# Reshaping a nanobody against a PilZ domain-containing protein

The starting design was a 120-residue nanobody directed at a PilZ domain-containing protein from Sneathiella. All structures and outcomes here were computed, and none was confirmed by experiment.

Target sequence: MEIVVLQAEILEQSVANRFEKRGAFRVSNPVLSVEIDGARFSTENWSLDGLLLNGVPEHVKLDTPVEGIIGPVGSPEMCRFGGRIVRLDESKMTTAIELDEKSADVAALLPLWVLKYGAR

Starting binder sequence: ELQLVESGGGLVQAGGSLTVSCAASGRTSGILVMGWSRQAPGKERELVAGISDDGILTYADTVKGRFTISRDNAKNTLYLQMNSLKPEDTAMYYCAAVLELSGSQLPLYWGQGTQVTVSG

Folding the sequences together gives this model.
């Protein structure tokens, strides 16, 4: 049996308060494939509201809209996503995207993809 | 913390029916999706069926039309009704859940499994 646990165990209220202070714990598995303008990137991690991509897409700018196709690596499943570029780090070659919450298909599929692919 | 306990597995003849159950206890608030995965000897674990908190259903092609997933939210119990069982359905069946914790974390939890064996 394989268990994917994305957070440390929390035992007390004081630990829960520190947990809230530390911010979101992100998902590394499954890795998602993200296609923007024909170029494909993999996720380093992600959450329900954001993606951290390995790579920097060409022709994008900070604080601008972005759209593309997202799906689990190695799966034919995919859907369209929309979001906004919130960080470009060319020294680390990473891109952070804040997902558009109103893209209901993405929001519904991400938990199902964790269920289906997260413990392969 | 969330605990998942499966029950209802057993030996059944091909063509027969069986229902397996999964009782969720402990931290049950924030479950985004629950599902059943199965693993036969020598094979990778595969998602059989899933149900999201807003009622979206998914099934593996190999069980579609024969298996029905359902959830009783009042009892925090997940069900899998399996009809027209085939020897190929023989596997350990695992209950799984994806939670959303504060900060958009998506931990994946598993039960210990219940064995289903289809003879004939």
């Amino acid at each position: 049996m394989e268990i994917v646990v994305l957070q440390a165990e929390i035992l007390e209220q004081s630990v829960a308060n520190r947990f809230e202070k530390r911010g979101a714990f992100r998902v590394s598995n499954p890795v998602l494939s993200v296609e923007i303008d024909g170029a494909r990137f993999s996720t380093e991690n992600w959450s329900l509201d954001g993606l951290l991509l390995n790579g920097v897409p060409e022709h994008v700018k900070l604080d601008t809209p972005v759209e593309g196709i997202i799906g689990p690596v190695g799966s034919p499943e995919m859907c369209r996503f929309g979001g906004r570029i919130v960080r470009l780090d060319e020294s680390k070659m990473t891109t952070a995207i804040e997902l558009d919450e109103k893209s209901a298909d993405v929001a519904a599929l991400l938990p199902l993809w964790v269920l289906k692919y997260g413990a392969r | 913390e969330l605990q998942l306990v499966e029950s209802g597995g057993g030996l059944v003849q091909a063509g027969g029916s069986l229902t397996v159950s999964c009782a969720a206890s402990g931290r049950t608030s924030g479950i985004l999706v629950m599902g059943w995965s199965r693993q036969a000897p020598g094979k990778e674990r595969e998602l059989v069926a899933g149900i999201s908190d807003d009622g979206i259903l998914t099934y593996a092609d190999t069980v579609k039309g024969r298996f029905t997933i359902s959830r009783d939210n009042a009892k925090n119990t997940l069900y899998l009704q399996m009809n027209s069982l085939k020897p190929e359905d023989t596997a350990m069946y695992y209950c799984a859940a994806v939670l959303e914790l504060s900060g958009s974390q998506l931990p994946l939890y598993w039960g210990q499994g219940t064995q289903v064996t289809v003879s004939g």

Numbering runs sequentially along each chain, with no antibody scheme. The binder's Leu32 and Val33 in CDR1, framework Leu47, and Val98 and Leu108 in CDR3 gathered around a target helix bearing Pro111, Leu112, Val114 and Leu115. Binder Leu106 rested against target Val27, Trp46 and Leu48, while binder Glu44 formed a salt bridge with target Arg120.

## 1. Positions 29 and 105

The first step changed the binder's serine 29 to phenylalanine and glutamine 105 to arginine. Predicted binding was about the same, so the starting design remained the current lead. Position 29 had no steady contact either way, and arginine leaned on target Phe25 as glutamine had.

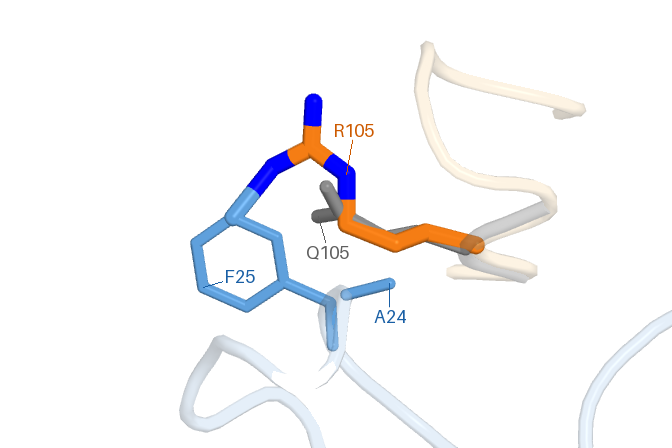
Glutamine 105 (gray, overlaid on the new pose) to arginine (orange), with target Ala24 and Phe25 (blue). Here and below, any dashes link polar atoms that lie close in one sampled model; the text counts only contacts that most of the models share.

## 2. Position 104

Changing serine 104 to glycine was expected to strengthen binding, and this design became the current lead. Serine had only grazed target Phe25, Ser47, Leu48 and Asp49. With glycine, the pose shifted and the binder's backbone hydrogen-bonded to that of target Leu48. Lacking a side chain, glycine may have let the loop bend closer.

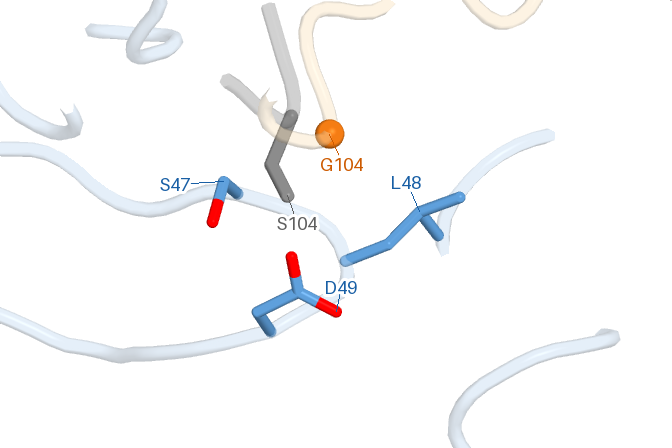
Serine 104 to glycine, with target Ser47, Leu48 and Asp49.

## 3. Positions 104 and 108

With glycine 104 to asparagine and leucine 108 to isoleucine, predicted binding weakened, and neither was kept. In a shifted pose, Asn104 met target Ser47, Ile108 touched target Val114 as well as Leu115, and binder Ile56 reached target Ala108. The backbone hydrogen bond was gone, perhaps outweighing these gains, though either change could have been responsible.

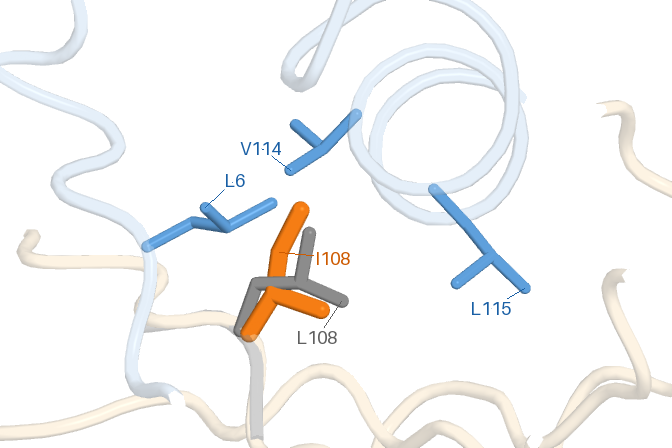
Leucine 108, overlaid on the new pose, to isoleucine, with target Leu6, Val114 and Leu115.

## 4. Position 35

Changing glycine 35 to valine was predicted to be highly detrimental relative to the current lead, and was dropped. Glycine had brushed target Leu115, whereas the variant could not be placed reliably. A branched side chain may not have fitted there.

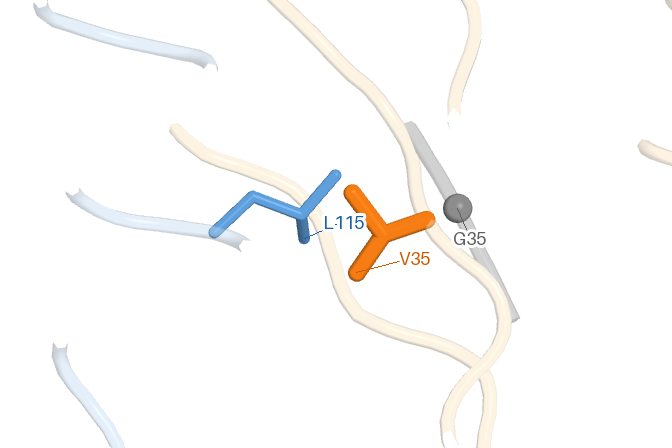
Glycine 35 to valine, overlaid on the earlier pose, with target Leu115.

## 5. Positions 35, 54, 105 and 108

This step changed glycine 35 to alanine, aspartate 54 to asparagine, glutamine 105 to isoleucine and leucine 108 to methionine. Predicted binding declined steeply, and the set was discarded. Gly35 and Leu108 had adjoined target Leu115, and Gln105 target Phe25, while Asp54 lacked a steady partner. No dependable pose emerged, and no single change could be blamed.

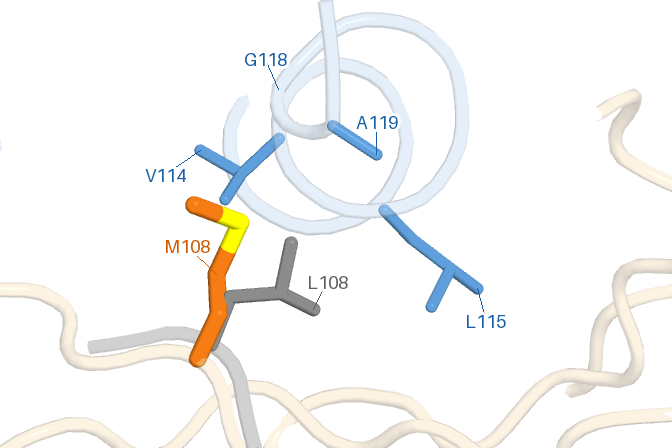
Leucine 108 to methionine, overlaid on the earlier pose, with target Val114, Leu115, Gly118 and Ala119.

## 6. Positions 103, 105, 106 and 108

Changing glycine 103 to serine, glutamine 105 to tyrosine, leucine 106 to glutamine and leucine 108 to methionine was expected to make binding much weaker. The current lead stood, and the variant's placement was uncertain. Leu106 had nestled among target Val27, Trp46, Leu48 and Val114, so putting polar glutamine in that hydrophobic patch was one plausible cause.

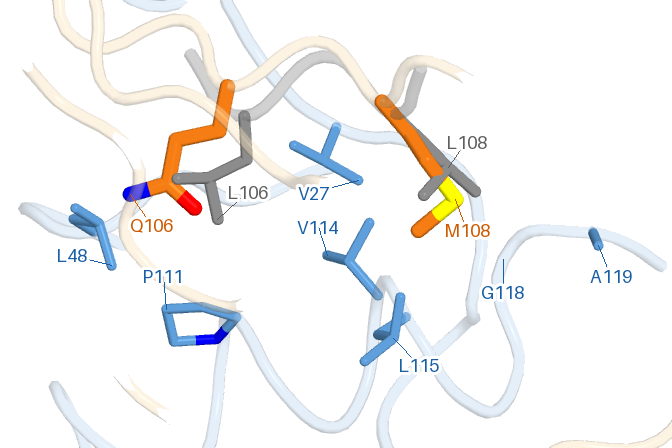
Leucine 106 to glutamine and leucine 108 to methionine, overlaid on the earlier pose, with target Val27, Leu48, Val114 and Leu115.

## 7. Position 104

With glycine 104 to leucine, modelled binding weakened, so glycine stayed. Leucine lay against target Leu48 without the backbone hydrogen bond, and binder Leu106 lost touch with target Val114. The new hydrophobic contact apparently did not repay those losses.

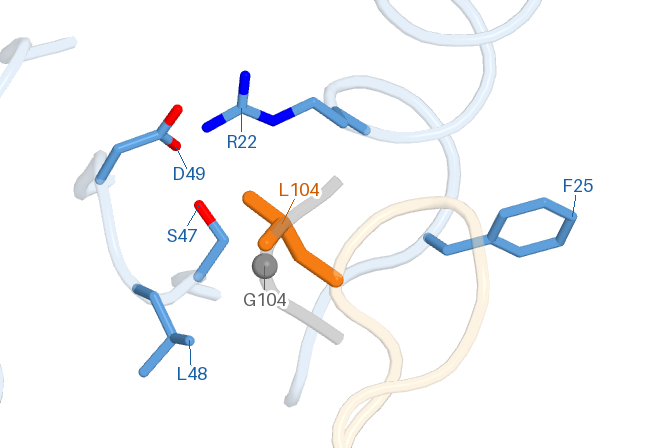
Glycine 104 to leucine, with target Phe25, Ser47, Leu48 and Asp49.

## 8. Position 35

Changing glycine 35 to methionine was predicted to harm binding severely and was not kept. Glycine's light contact with target Leu115 gave way to an unreliable pose. Methionine is flexible and unbranched, suggesting that valine's problem went beyond branching.

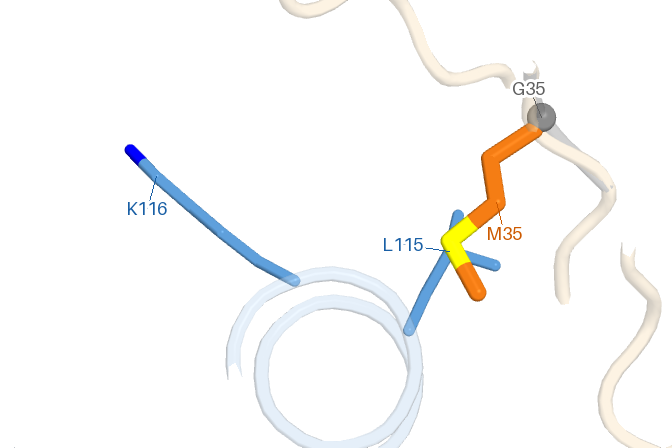
Glycine 35 to methionine, overlaid on the earlier pose, with target Leu115 and Lys116.

## 9. Positions 56 and 104

This step changed isoleucine 56 to serine and glycine 104 back to serine. Predicted binding improved, and both entered the current lead. Position 56 gave up faint contacts with target Ala108 and Leu112, Ser104 rested on target Leu48 without the backbone bond, and binder Leu108 gained target Gly118. Removing a poorly engaged hydrophobic side chain may have helped, but the contacts did not clearly explain the gain.

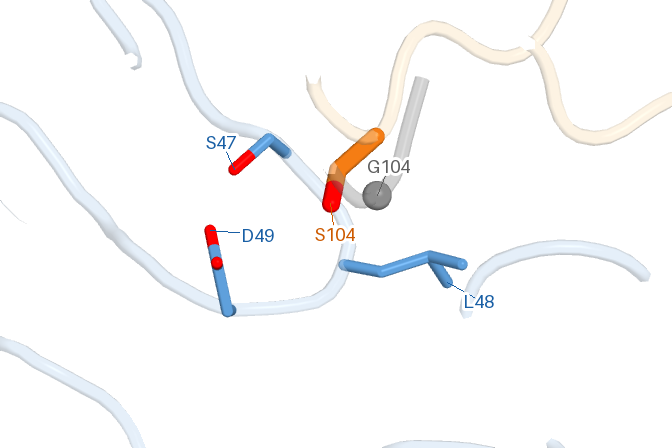
Glycine 104 to serine, with target Ser47, Leu48 and Asp49.

## 10. Position 108

Changing leucine 108 to tryptophan was expected to weaken binding greatly, so leucine stayed. It had fitted against target Val114, Leu115 and Gly118. The variant had no trustworthy placement, possibly because the large indole ring crowded the end of the target helix.

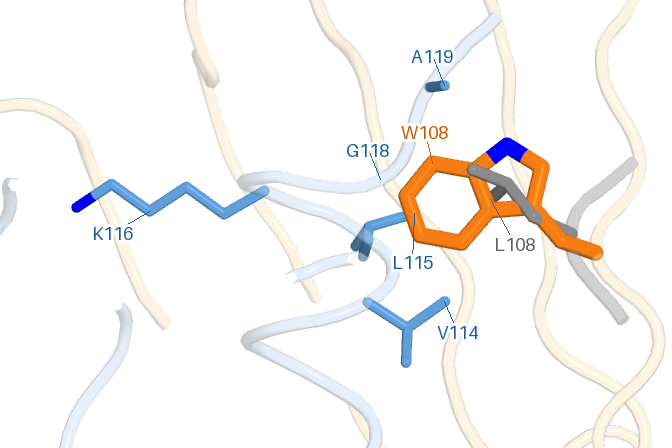
Leucine 108 to tryptophan, overlaid on the earlier pose, with target Val114, Leu115 and Gly118.

## 11. Position 33

With valine 33 to isoleucine, predicted binding held steady, and the current lead was retained. The longer side chain kept target Pro111 and Leu115 and reached Leu112, while the backbone of binder Gly111 gained a hydrogen bond to target Arg120. Extra contacts did not guarantee a better design.

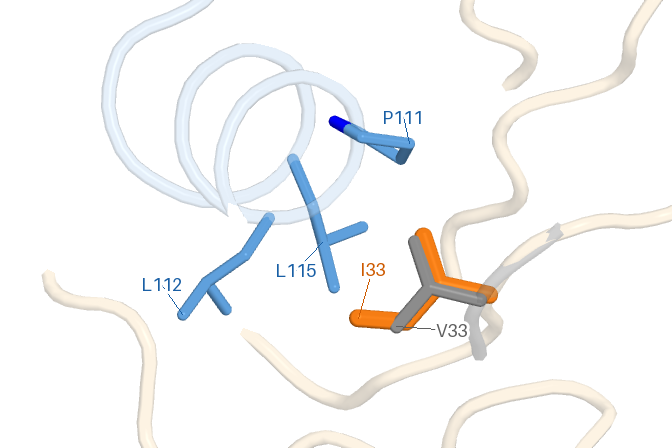
Valine 33 to isoleucine, with target Pro111, Leu112 and Leu115.

## 12. Positions 32, 52, 102 and 106

Changing leucine 32 to phenylalanine, serine 52 to aspartate, serine 102 to asparagine and leucine 106 to phenylalanine was predicted to be strongly detrimental. The set gave no reliable pose and was dropped. Neither serine had steady contacts, but Leu32 had touched target Pro111, and Leu106 the patch around target Trp46. Aromatic rings may have fitted these sites poorly, though neither was tested alone.

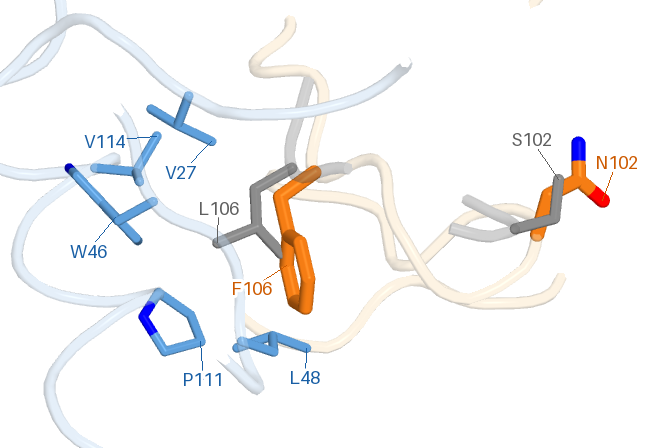
Leucine 106 to phenylalanine and serine 102 to asparagine, overlaid on the earlier pose, with target Val27, Trp46, Leu48 and Val114.

## 13. Positions 32 and 104

This step changed leucine 32 to tyrosine and serine 104 to arginine. Computed binding fell sharply, and both were discarded. Tyr32 kept target Pro111 and added target Leu48, while Arg104 stayed on Leu48 and formed a salt bridge with target Asp49. However, the pose shifted and binder Arg45 lost its hydrogen bond to the backbone of target Gly118. The added bulk may have unseated the binder.

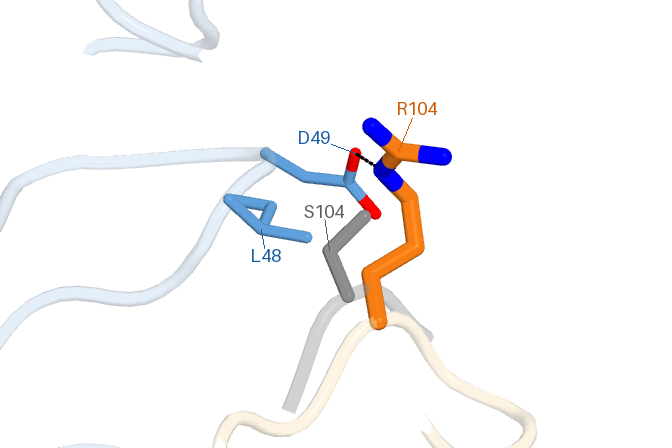
Serine 104, overlaid on the new pose, to arginine, with target Leu48 and Asp49.

## 14. Positions 34, 35, 98 and 105

Changing methionine 34 to tyrosine, glycine 35 to tryptophan, valine 98 to tyrosine and glutamine 105 to methionine was expected to make binding far weaker, and none was kept. Met34 and Gly35 had skimmed target Leu115, and Val98 had pressed against target Pro111, Val114 and Leu115. Large rings so near the helix could explain why no convincing pose emerged.

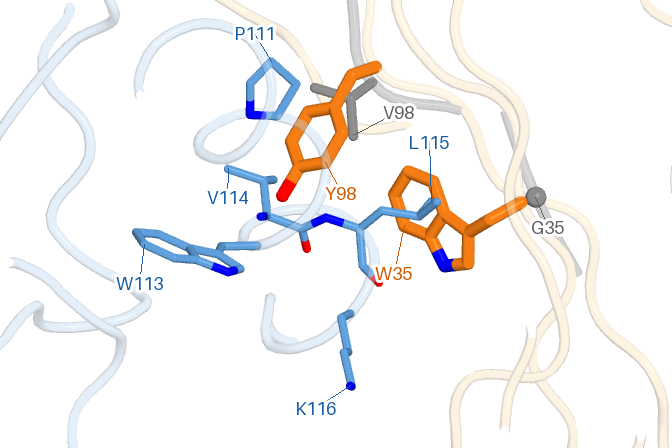
Valine 98 to tyrosine and glycine 35 to tryptophan, overlaid on the earlier pose, with target Pro111, Val114 and Leu115.

## 15. Position 104

With serine 104 to aspartate, modelled binding was about level, and serine stayed. Contact moved from target Leu48 to Ser47, the new negative charge sat near target Asp49, and binder Arg45 lost its bond to target Gly118. These contacts did not explain why the change was tolerated.

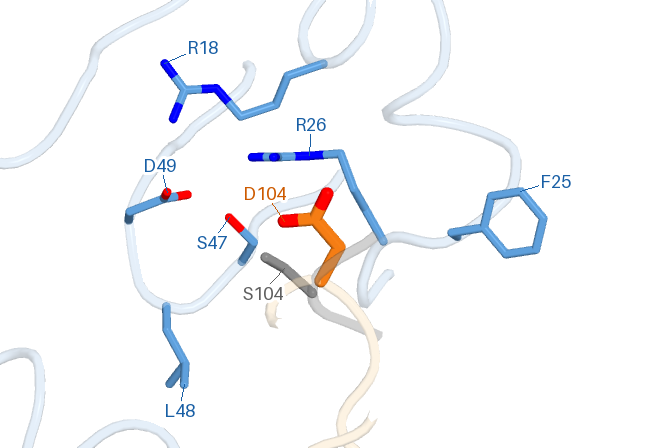
Serine 104 to aspartate, with target Ser47, Leu48 and Asp49.

## 16. Position 35

Changing glycine 35 to threonine was predicted to be very damaging and was rejected. The binder again could not be positioned with confidence. A polar side chain fared like the hydrophobic ones, suggesting that this spot beside target Leu115 needed glycine's small size or backbone freedom.

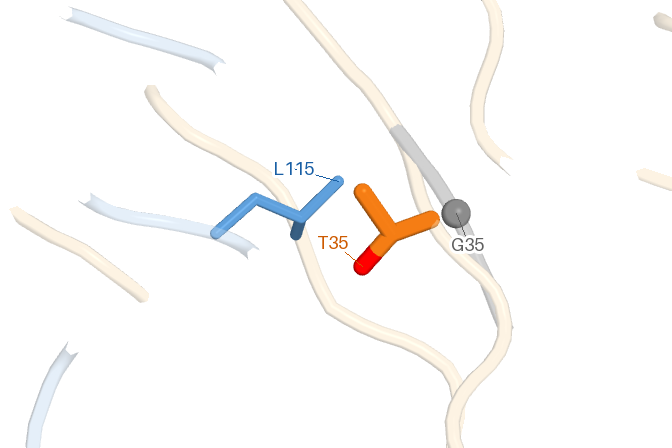
Glycine 35 to threonine, overlaid on the earlier pose, with target Leu115.

## 17. Position 58

This step changed threonine 58 to leucine. Predicted binding declined greatly, so threonine remained. It had lightly touched target Leu112, whereas leucine found no steady partner. The pose shifted and binder Arg45 lost its bond to target Gly118, suggesting an indirect effect on how the nanobody sat.

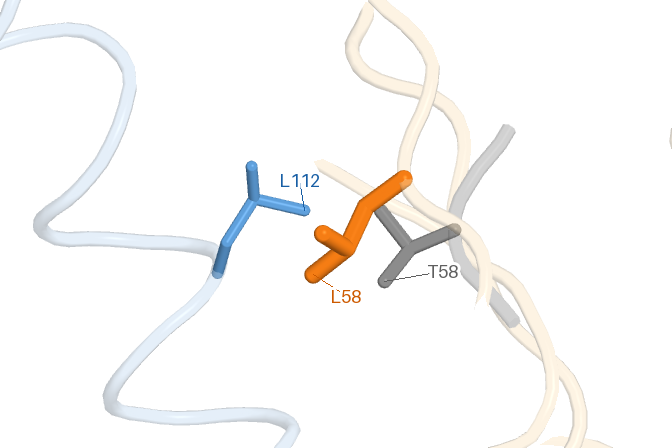
Threonine 58 to leucine, with target Leu112.

## 18. Positions 30, 33, 101 and 104

Changing glycine 30 to serine, valine 33 to isoleucine, leucine 101 to glycine and serine 104 to glycine was expected to strengthen binding, and all were carried forward. Gly104 restored the backbone bond to target Leu48, Ile33 added target Leu112, and binder Leu106 gained target Leu110. Positions 30 and 101 had no steady contacts before or after. Gly104 had helped alone in step 2, but its share here was not isolated.

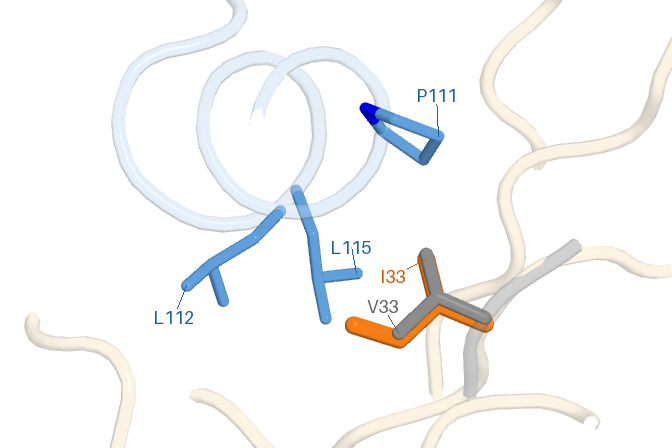
Valine 33 to isoleucine, with target Pro111, Leu112 and Leu115.

## The resulting design

Step 18 gave the best design overall: ELQLVESGGGLVQAGGSLTVSCAASGRTSSILIMGWSRQAPGKERELVAGISDDGSLTYADTVKGRFTISRDNAKNTLYLQMNSLKPEDTAMYYCAAVLEGSGGQLPLYWGQGTQVTVSG

It differed from the start by Ser30, Ile33, Ser56, Gly101 and Gly104. Its predicted binding was far better than the starting design's, with moderate confidence in the modelled interface.

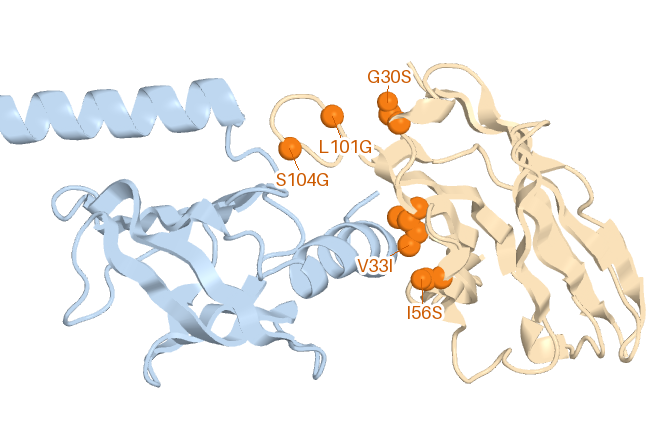
The final complex, with the target pale blue, the binder pale orange and side chains differing from the start as orange spheres.

## What this target wants from a binder

The predictions favored medium-sized aliphatic side chains against the target helix, supplied by binder Leu32, valine or isoleucine at 33, Leu47, Val98 and Leu108. Binder Leu106 linked that helix to target Val27, Trp46 and Leu48. In the best design, binder Gly104 bonded to the backbone of target Leu48, while the framework held the target's tail, with Arg45 on target Gly118 and Tyr94, Trp110 and Gly111 on target Arg120.

The predictions also favored keeping binder Gly35 and Thr58. Position 104 accommodated serine or aspartate, but did better with glycine than with serine or leucine when changed alone. The clearest things to avoid were a side chain at 35, leucine at 58 and tryptophan at 108. Aromatic rings at 32, 98 or 106 and glutamine at 106 also looked unfavorable, though they were tried only alongside other changes.